# Editing a nanobody against a transposase zinc finger

Target, the zinc finger of a Sphingomonas IS204/IS1001/IS1096/IS1165 transposase: MGANTRLDSLSDLIKHKANVKLICPCGRVHIFDAERLNRYALLRSWNTQLEALRYRVRCTECQGRGVRLKATPEPPTLADPFPRTEVEWKRLHRRLRG

Starting nanobody: EVQLVESGGGLVQPGGSLRLSCAASGFTISKFVMSWVRQAPGKGLEWIGTIWSSGTIDYNPSLKSLVTISRDNSKNTLYLQMNSLRAEDTATYYCAAIDTKPKFYVEGGMPYWGQGTTVTVSS

The predicted pose of the binder on its target:
Amino acid sequence: MGANTRLDSLSDLIKHKANVKLICPCGRVHIFDAERLNRYALLRSWNTQLEALRYRVRCTECQGRGVRLKATPEPPTLADPFPRTEVEWKRLHRRLRG
Amino acid sequence: EVQLVESGGGLVQPGGSLRLSCAASGFTISKFVMSWVRQAPGKGLEWIGTIWSSGTIDYNPSLKSLVTISRDNSKNTLYLQMNSLRAEDTATYYCAAIDTKPKFYVEGGMPYWGQGTTVTVSS
């Protein structure tokens, strides 16, 4: 991404076709699809600033909570946890609202 | 295919205890990250706790004194022991799971969920 581009929120990342790179203190790295993460965050009414989102993600290997989030042009890692179909999204939405 | 089935819910008096079970099939629970989550009527999801494949457990600090998560790998079953139950603990209780191939997940966003078991605490 260019040095003059602000990439502070998920809407910024999506506008610039970027994704979210997650880096755990334990050394694990993964890339989330920014659009699917944004959709989930909006369903949860979360602040979509990356600095706020870091407290909403968890590592599957350890219980560490100090994950860093960075913008990346790289494509999402294949094994991500987000819904891929509207049916799956609708099921998730029902669960989140009760 | 991954399936989770919760059981052990029901009507219980205030001050009582209850153990919920989550029977898993289609995967080995010791290789997954698993959580207990509850939803009171008309409310959003509340995270109870998570157990990692290593056996390490993290609890919601507001519930830590009231609950214990355990698992029995030979029965492929996750448990939630709840003590000193109050009316505010009335909820549908879910177990949820994610394999460790995704290196991260989001709160409340695990891909596999059971249908839930309902606990009613009533005097």

The binder's CDR3 ran along target Arg56 to Thr60, pairing backbone with backbone. Binder Phe104 sat among target residues including Leu22, Cys24, His30, Phe32 and Val67, while CDR2 lay near target Arg58 and Gln63. Numbering is sequential along each chain rather than by an antibody scheme. All structures and outcomes here were computed, and none was measured.

## Candidate 1

Binder Lys103 became Gly and Tyr105 became Leu, both in CDR3. The lysine had contacted target Arg28, Val29, His30 and Thr60, and the tyrosine target Arg58 and Thr60. The predicted grip loosened sharply. No reliable pose emerged, and neither edit could be blamed alone.

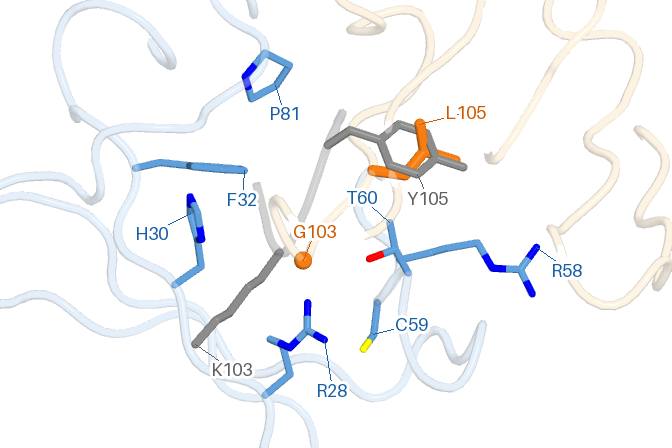
Lys103 to Gly and Tyr105 to Leu, with old side chains gray, new ones orange, and target residues, including Arg28, Arg58 and Thr60, blue. Dashes in these pictures mark polar contacts in a single prediction; the description keeps to bonds found in a majority of the models.

## Candidate 2

Logged Thr100 to Val and Tyr105 to Trp. Both original CDR3 residues had rested on target Thr60, and the tyrosine also on target Arg58. Predicted affinity worsened greatly. The binder could not be placed with confidence, so no contacts explained the loss.

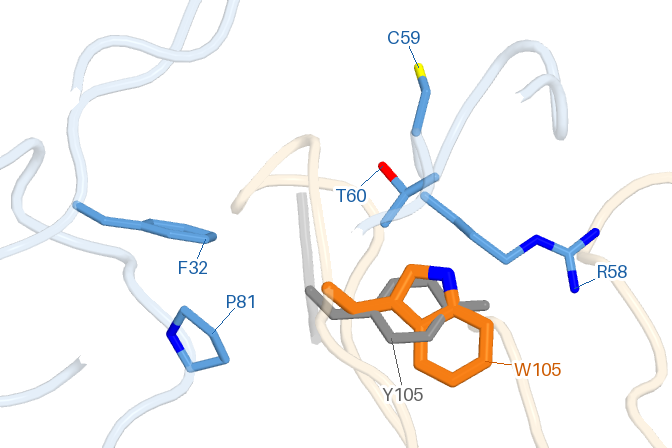
Tyr105 to Trp, with target Phe32, Arg58, Thr60 and Pro81.

## Candidate 3

The edits were Trp52 to Asp and Asp58 to Tyr in CDR2. The tryptophan had lain against target Arg58, Cys62 and Gln63, and the aspartate had formed salt bridges with target Arg58 and Arg65. Computed verdict: about neutral for binding.

In a shifted pose, binder Asp52 found no lasting partner and Tyr58 met target Gln63. New contacts from binder Val106 to target Phe32 and Pro81 may have offset the losses. The starting design remained the running best.

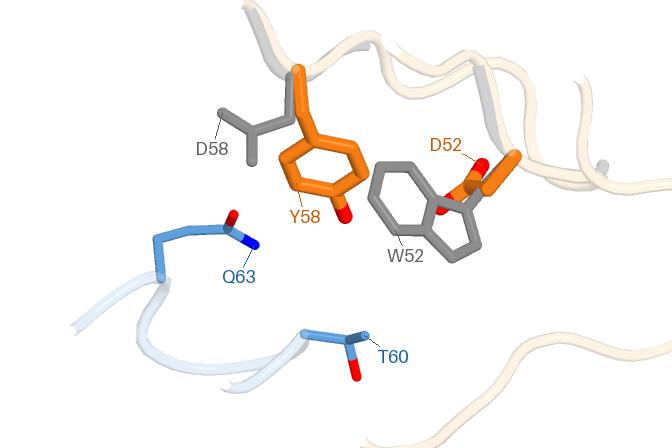
Trp52 to Asp and Asp58 to Tyr near target Thr60 and Gln63, with the old binder laid onto the new pose.

## Candidate 4

Binder Lys103 became Val. The lysine had lain along target Arg28 and His30 and hydrogen-bonded to the backbone of target Val29. The short version: binding was expected to be much worse. No dependable pose remained. Valine's branching close to the backbone may have suited this part of the loop poorly.

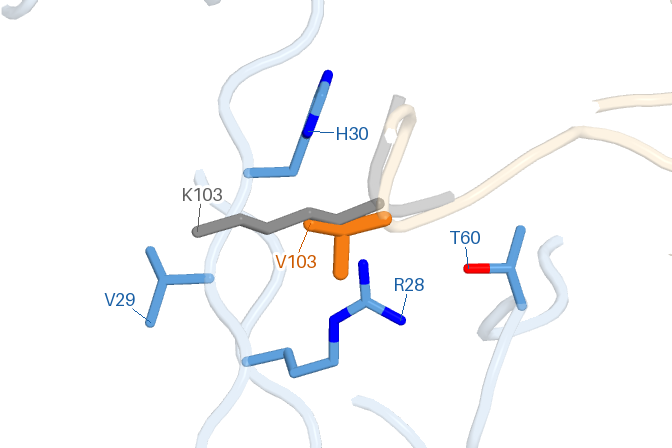
Lys103 to Val, with target Arg28, Val29, His30 and Thr60.

## Candidate 5

Lys103 to Gly, beside target Arg28 and His30, was paired with Val106 to Ile. That CDR3 valine had touched target Tyr40, Trp46 and Phe82. Were the binder to take on both edits, the predicted result would be a large loss of binding. The pose was too uncertain to reveal why.

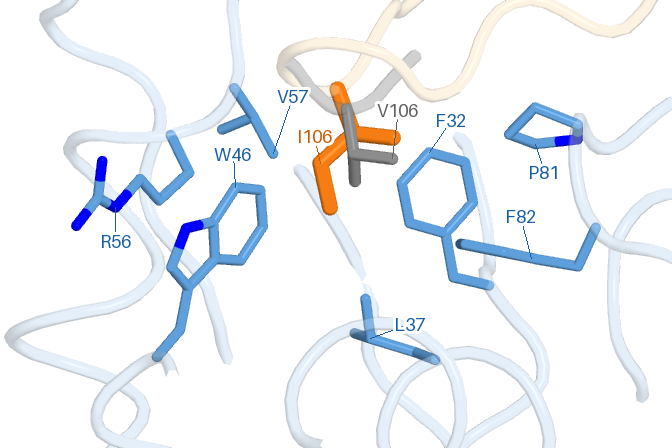
Val106 to Ile, with target Phe32, Leu37, Trp46 and Phe82.

## Candidate 6

Tyr105 to Leu was tried alone, replacing the ring that rested on target Arg58 and Thr60. The modelled grip loosened greatly, and the binder had no trustworthy placement. In the starting loop, the ring's packing may have helped hold the backbone against the target strand.

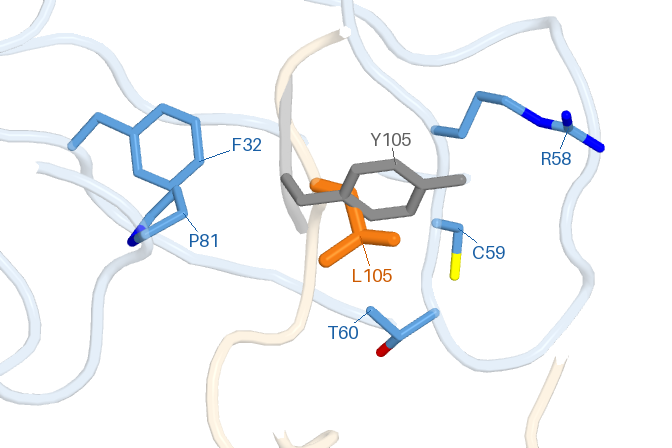
Tyr105 to Leu, with target Arg58, Cys59 and Thr60.

## Candidate 7

Logged Glu107 to Asp in CDR3. The glutamate had formed salt bridges with target Arg56 and Arg65. Predicted affinity was roughly maintained, and the edit was not kept.

The shorter acid lost both bridges but retained backbone hydrogen bonds to target Tyr40, Arg44 and Arg56. Those particular bridges therefore seemed dispensable.

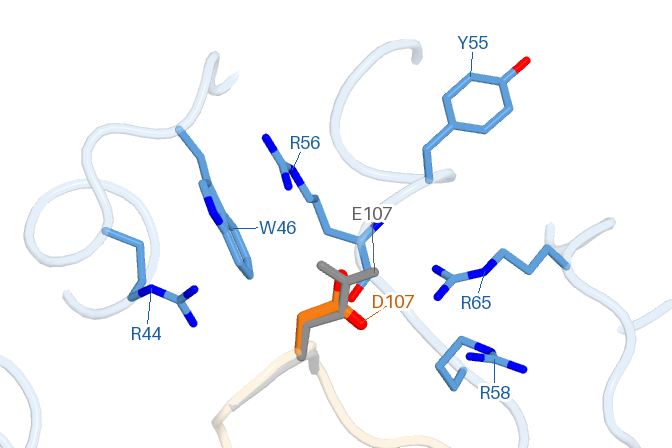
Glu107 to Asp, with target Arg44, Trp46, Arg56 and Arg65.

## Candidate 8

The edit was Thr56 to Ala, at a CDR2 position that leaned on target Gln63. Computed verdict: stabilizing for binding. This became the running best.

Alanine only grazed target Gln63, and binder Glu107 stopped packing against target Arg56. The contacts did not explain the gain.

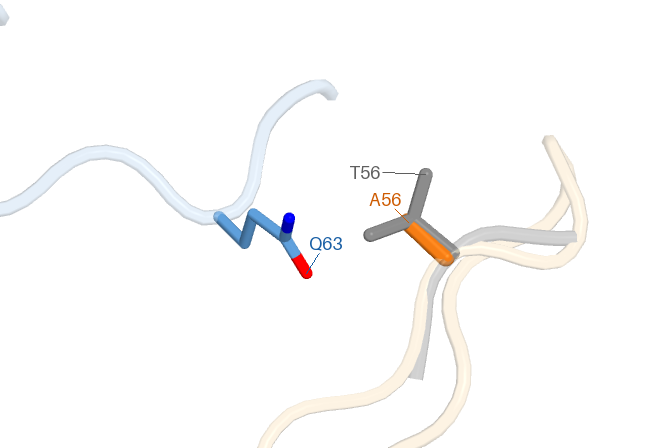
Thr56 to Ala beside target Gln63.

## Candidate 9

With binder Ala56 carried forward, Lys103 became Gly, Glu107 became Asp and Gly109 became Ser. Their target partners had included Val29, Arg56 and Tyr40, respectively. In short, much worse binding was predicted.

Binder Gly103 kept only backbone bonds to target Thr60, Asp107 bridged to target Arg58 instead of Arg56, and Ser109 leaned on target Tyr40. Binder Trp52 also lost hydrogen bonds, so the cost may have been spread across both loops.

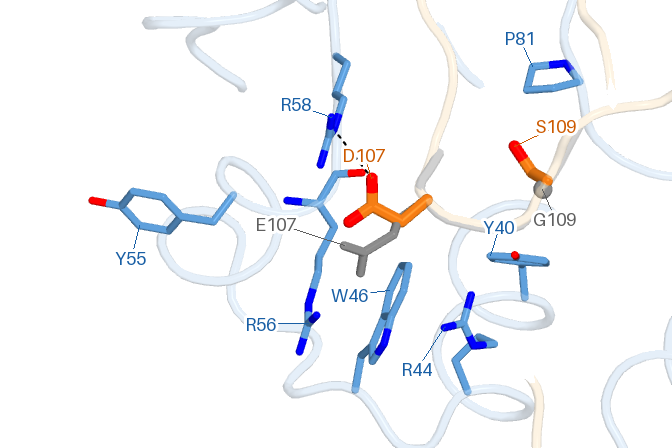
Glu107 to Asp and Gly109 to Ser, with target Tyr40, Arg56 and Arg58.

## Candidate 10

Lys103 to Asp reversed the charge of a side chain that had reached target Arg28, Val29 and His30. Were the binder to adopt it, a large loss of binding would be expected.

Aspartate gained a salt bridge with target Arg28 but lost the bond to the target Val29 backbone. The new charge pair apparently could not repay the cost of placing an acid there.

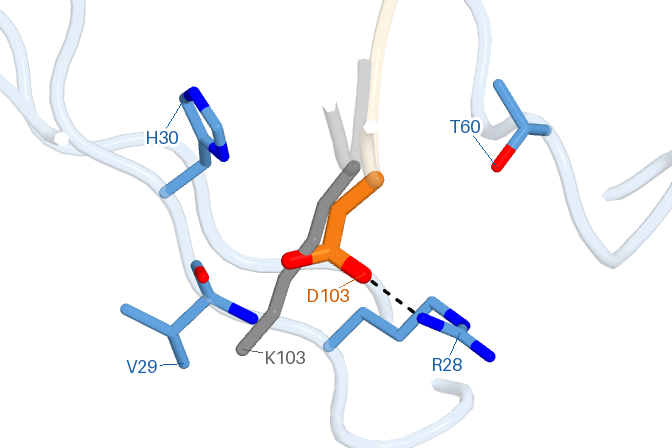
Lys103 to Asp, with target Arg28, Val29, His30 and Thr60.

## Candidate 11

Binder Lys103, beside target Arg28 and His30, became Ser, and binder Val106, against target Tyr40, Trp46 and Phe82, became Trp. The computed grip loosened severely, with no credible pose. Tryptophan may have overfilled the hydrophobic pocket, though its effect was not isolated.

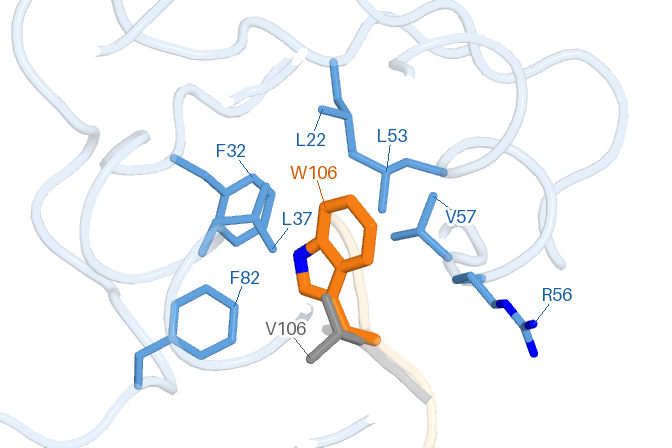
Val106 to Trp, with target Phe32, Leu37, Val57 and Phe82.

## Candidate 12

Logged Ala56 to Gly and Val106 to Ile. The alanine had brushed target Gln63, and the valine had met target Tyr40, Trp46 and Phe82. Predicted affinity worsened greatly.

Isoleucine added target Val57 and glycine still skimmed target Gln63, but binder Pro102 lost target Ala79 and Asp80. Extra packing in one place may have disturbed it elsewhere, with neither edit clearly responsible.

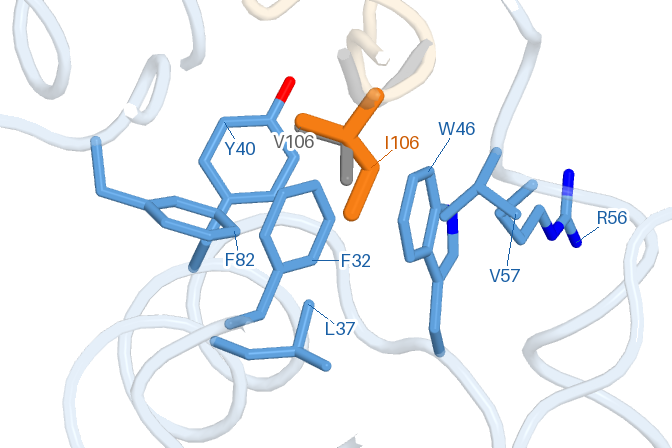
Val106 to Ile, with target Tyr40, Trp46, Val57 and Phe82.

## Candidate 13

The CDR3 edits were Ile98 to Leu, Thr100 to Phe and Phe104 to Asp. The isoleucine had grazed target Thr60 and Pro81, the threonine had rested on target Thr60, and the phenylalanine had filled the pocket around target Leu22 and Phe32. Computed verdict: destabilizing for binding.

The binder docked differently. Its Leu98 met target Pro81, Phe100 found target Tyr40, Pro81, Phe82 and Leu92, and Asp104 made only a backbone bond to target Arg56. Replacing a buried ring with a charge plausibly prompted the move.

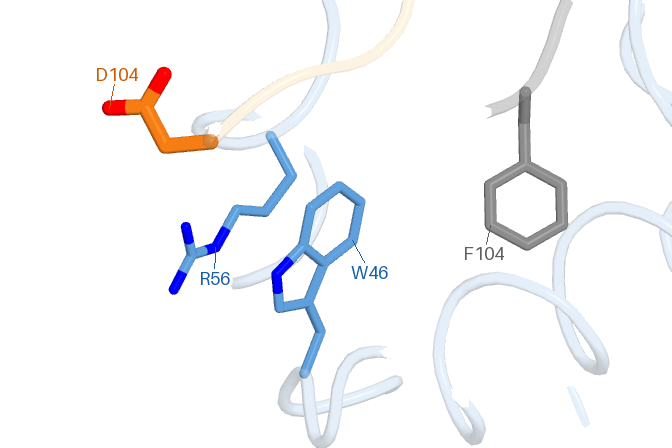
Phe104 to Asp near target Trp46 and Arg56, with the old binder laid onto the new pose.

## Candidate 14

Binder Asp58 became Ser, Ile98 became Arg and Thr100 became Ile. The aspartate had paired with target Arg58 and Arg65, while the others lay by target Thr60. The short version: far worse predicted binding.

None of the new residues held a stable contact, and binder Trp52 lost target Arg58 and Cys59. A weakened CDR2 edge may have contributed.

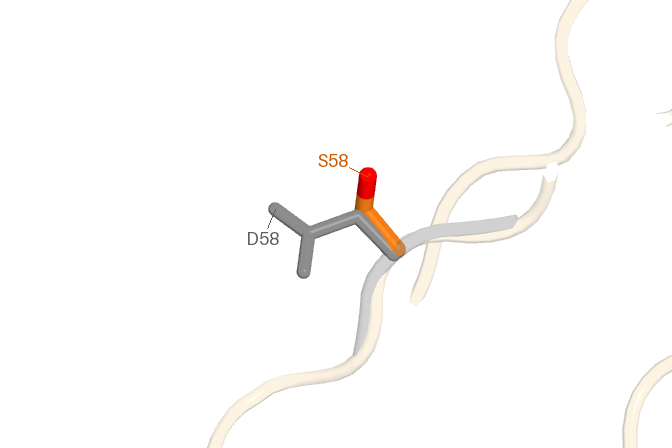
Asp58 to Ser, with the old binder laid onto the new pose and no target residue close enough to draw.

## Candidate 15

Pro102 to Tyr came with Gly109 to Leu in CDR3. The proline had touched target Thr60, Ala79 and Asp80, and the glycine's backbone had bonded to target Tyr40. Taking on both gave a predicted improvement in binding, and they joined Ala56 in the running best.

Tyrosine covered target Ala79, Asp80 and Pro81. Leucine kept the backbone bond and settled against target Tyr40, Pro81 and Phe82. Burying more of this largely nonpolar patch probably helped, though neither edit was tested alone.

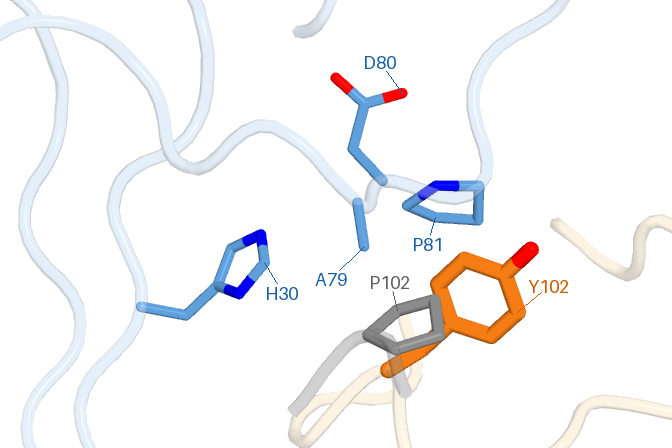
Pro102 to Tyr, with target His30, Ala79, Asp80 and Pro81.

## Candidate 16

Binder Glu107, which had formed a salt bridge with target Arg56 and leaned on target Trp46, became Met. The predicted grip loosened drastically.

Methionine kept the backbone bonds and touched target Trp46, Arg56 and Arg58. Since aspartate had been tolerated earlier without salt bridges, a negative charge near these arginines seemed to matter more than any specific pairing.

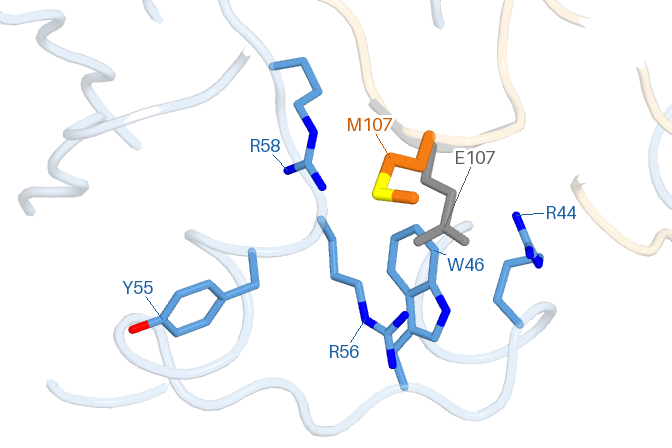
Glu107 to Met, with target Arg44, Trp46, Arg56 and Arg58.

## Candidate 17

Logged Trp52 to Gln and Val106 to Leu. The tryptophan had covered target Arg58 and Gln63, and the valine target Phe32, Tyr40 and Trp46. Predicted affinity worsened.

Glutamine only skimmed target Cys59 through Gln63. Leucine gained partners including target Leu37 and Val57 but lost target Phe32. Either the missing ring or leucine's shape could have been the cause.

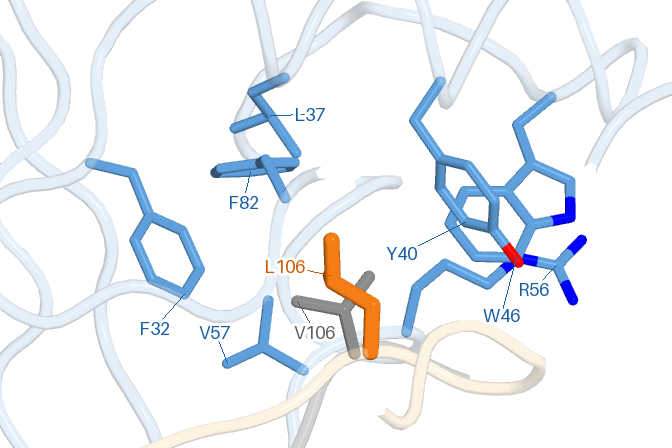
Val106 to Leu, with target Phe32, Leu37, Tyr40 and Trp46.

## Candidate 18

The edits were Lys103 to Gly, Tyr105 to Leu and Val106 to Ile. The lysine had contacted target Arg28, Val29 and Thr60, the tyrosine only the target Arg58 backbone, and the valine target Phe32, Tyr40 and Trp46. Computed verdict: stabilizing for binding, making this the running best.

Binder Gly103 and Leu105 preserved the backbone pairing, Ile106 added target Leu37 and Phe82, and Glu107 gained a salt bridge with target Arg44. Each edit had appeared in much poorer candidates earlier. Binder Tyr102 and Leu109 may have braced the loop enough to make the old side chains unnecessary.

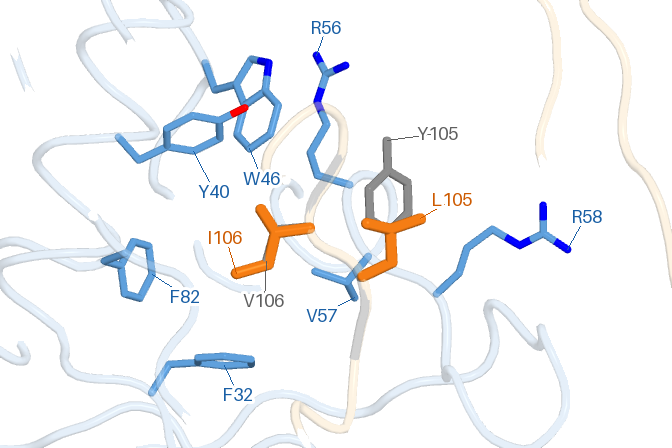
Val106 to Ile and Tyr105 to Leu, with target Phe32, Tyr40, Trp46, Arg58 and Phe82.

## The overall best and what the target favored

Candidate 18 was the overall best, with far better predicted binding than the start. It carried Thr56 to Ala, Pro102 to Tyr, Lys103 to Gly, Tyr105 to Leu, Val106 to Ile and Gly109 to Leu.

Final sequence: EVQLVESGGGLVQPGGSLRLSCAASGFTISKFVMSWVRQAPGKGLEWIGTIWSSGAIDYNPSLKSLVTISRDNSKNTLYLQMNSLRAEDTATYYCAAIDTKYGFLIEGLMPYWGQGTTVTVSS

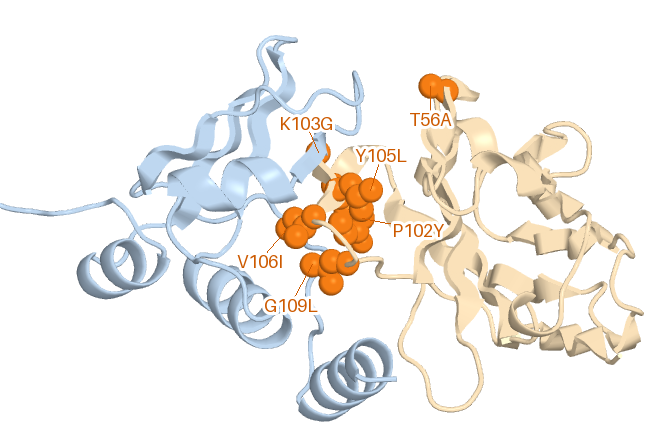
The final complex, with the target pale blue, the binder pale orange and side chains that differ from the start as orange spheres.

The predictions favored a CDR3 whose backbone at 103, 105 and 107 paired with target Thr60, Arg58 and Arg56. Along it, they favored Phe104 in the pocket by target Leu22 and Phe32, valine or isoleucine at 106 against target Tyr40 and Trp46, and an acid at 107 near the target's arginines. An aromatic at binder 102 together with a hydrophobic side chain at 109 suited the patch around target Pro81. In CDR2, alanine was preferred to threonine at 56, while Trp52 and Asp58 stayed, although one joint replacement was neutral.

The predictions disfavored methionine at binder 107 and valine or aspartate at 103. Tryptophan at 105 or 106 and aspartate at 104 also fared poorly, though only tried alongside other edits. Smaller side chains at 103 and 105 were favored only with Ile106 in a loop that already had Tyr102 and Leu109, so an edit rejected in one setting merited another try once its neighbors had changed.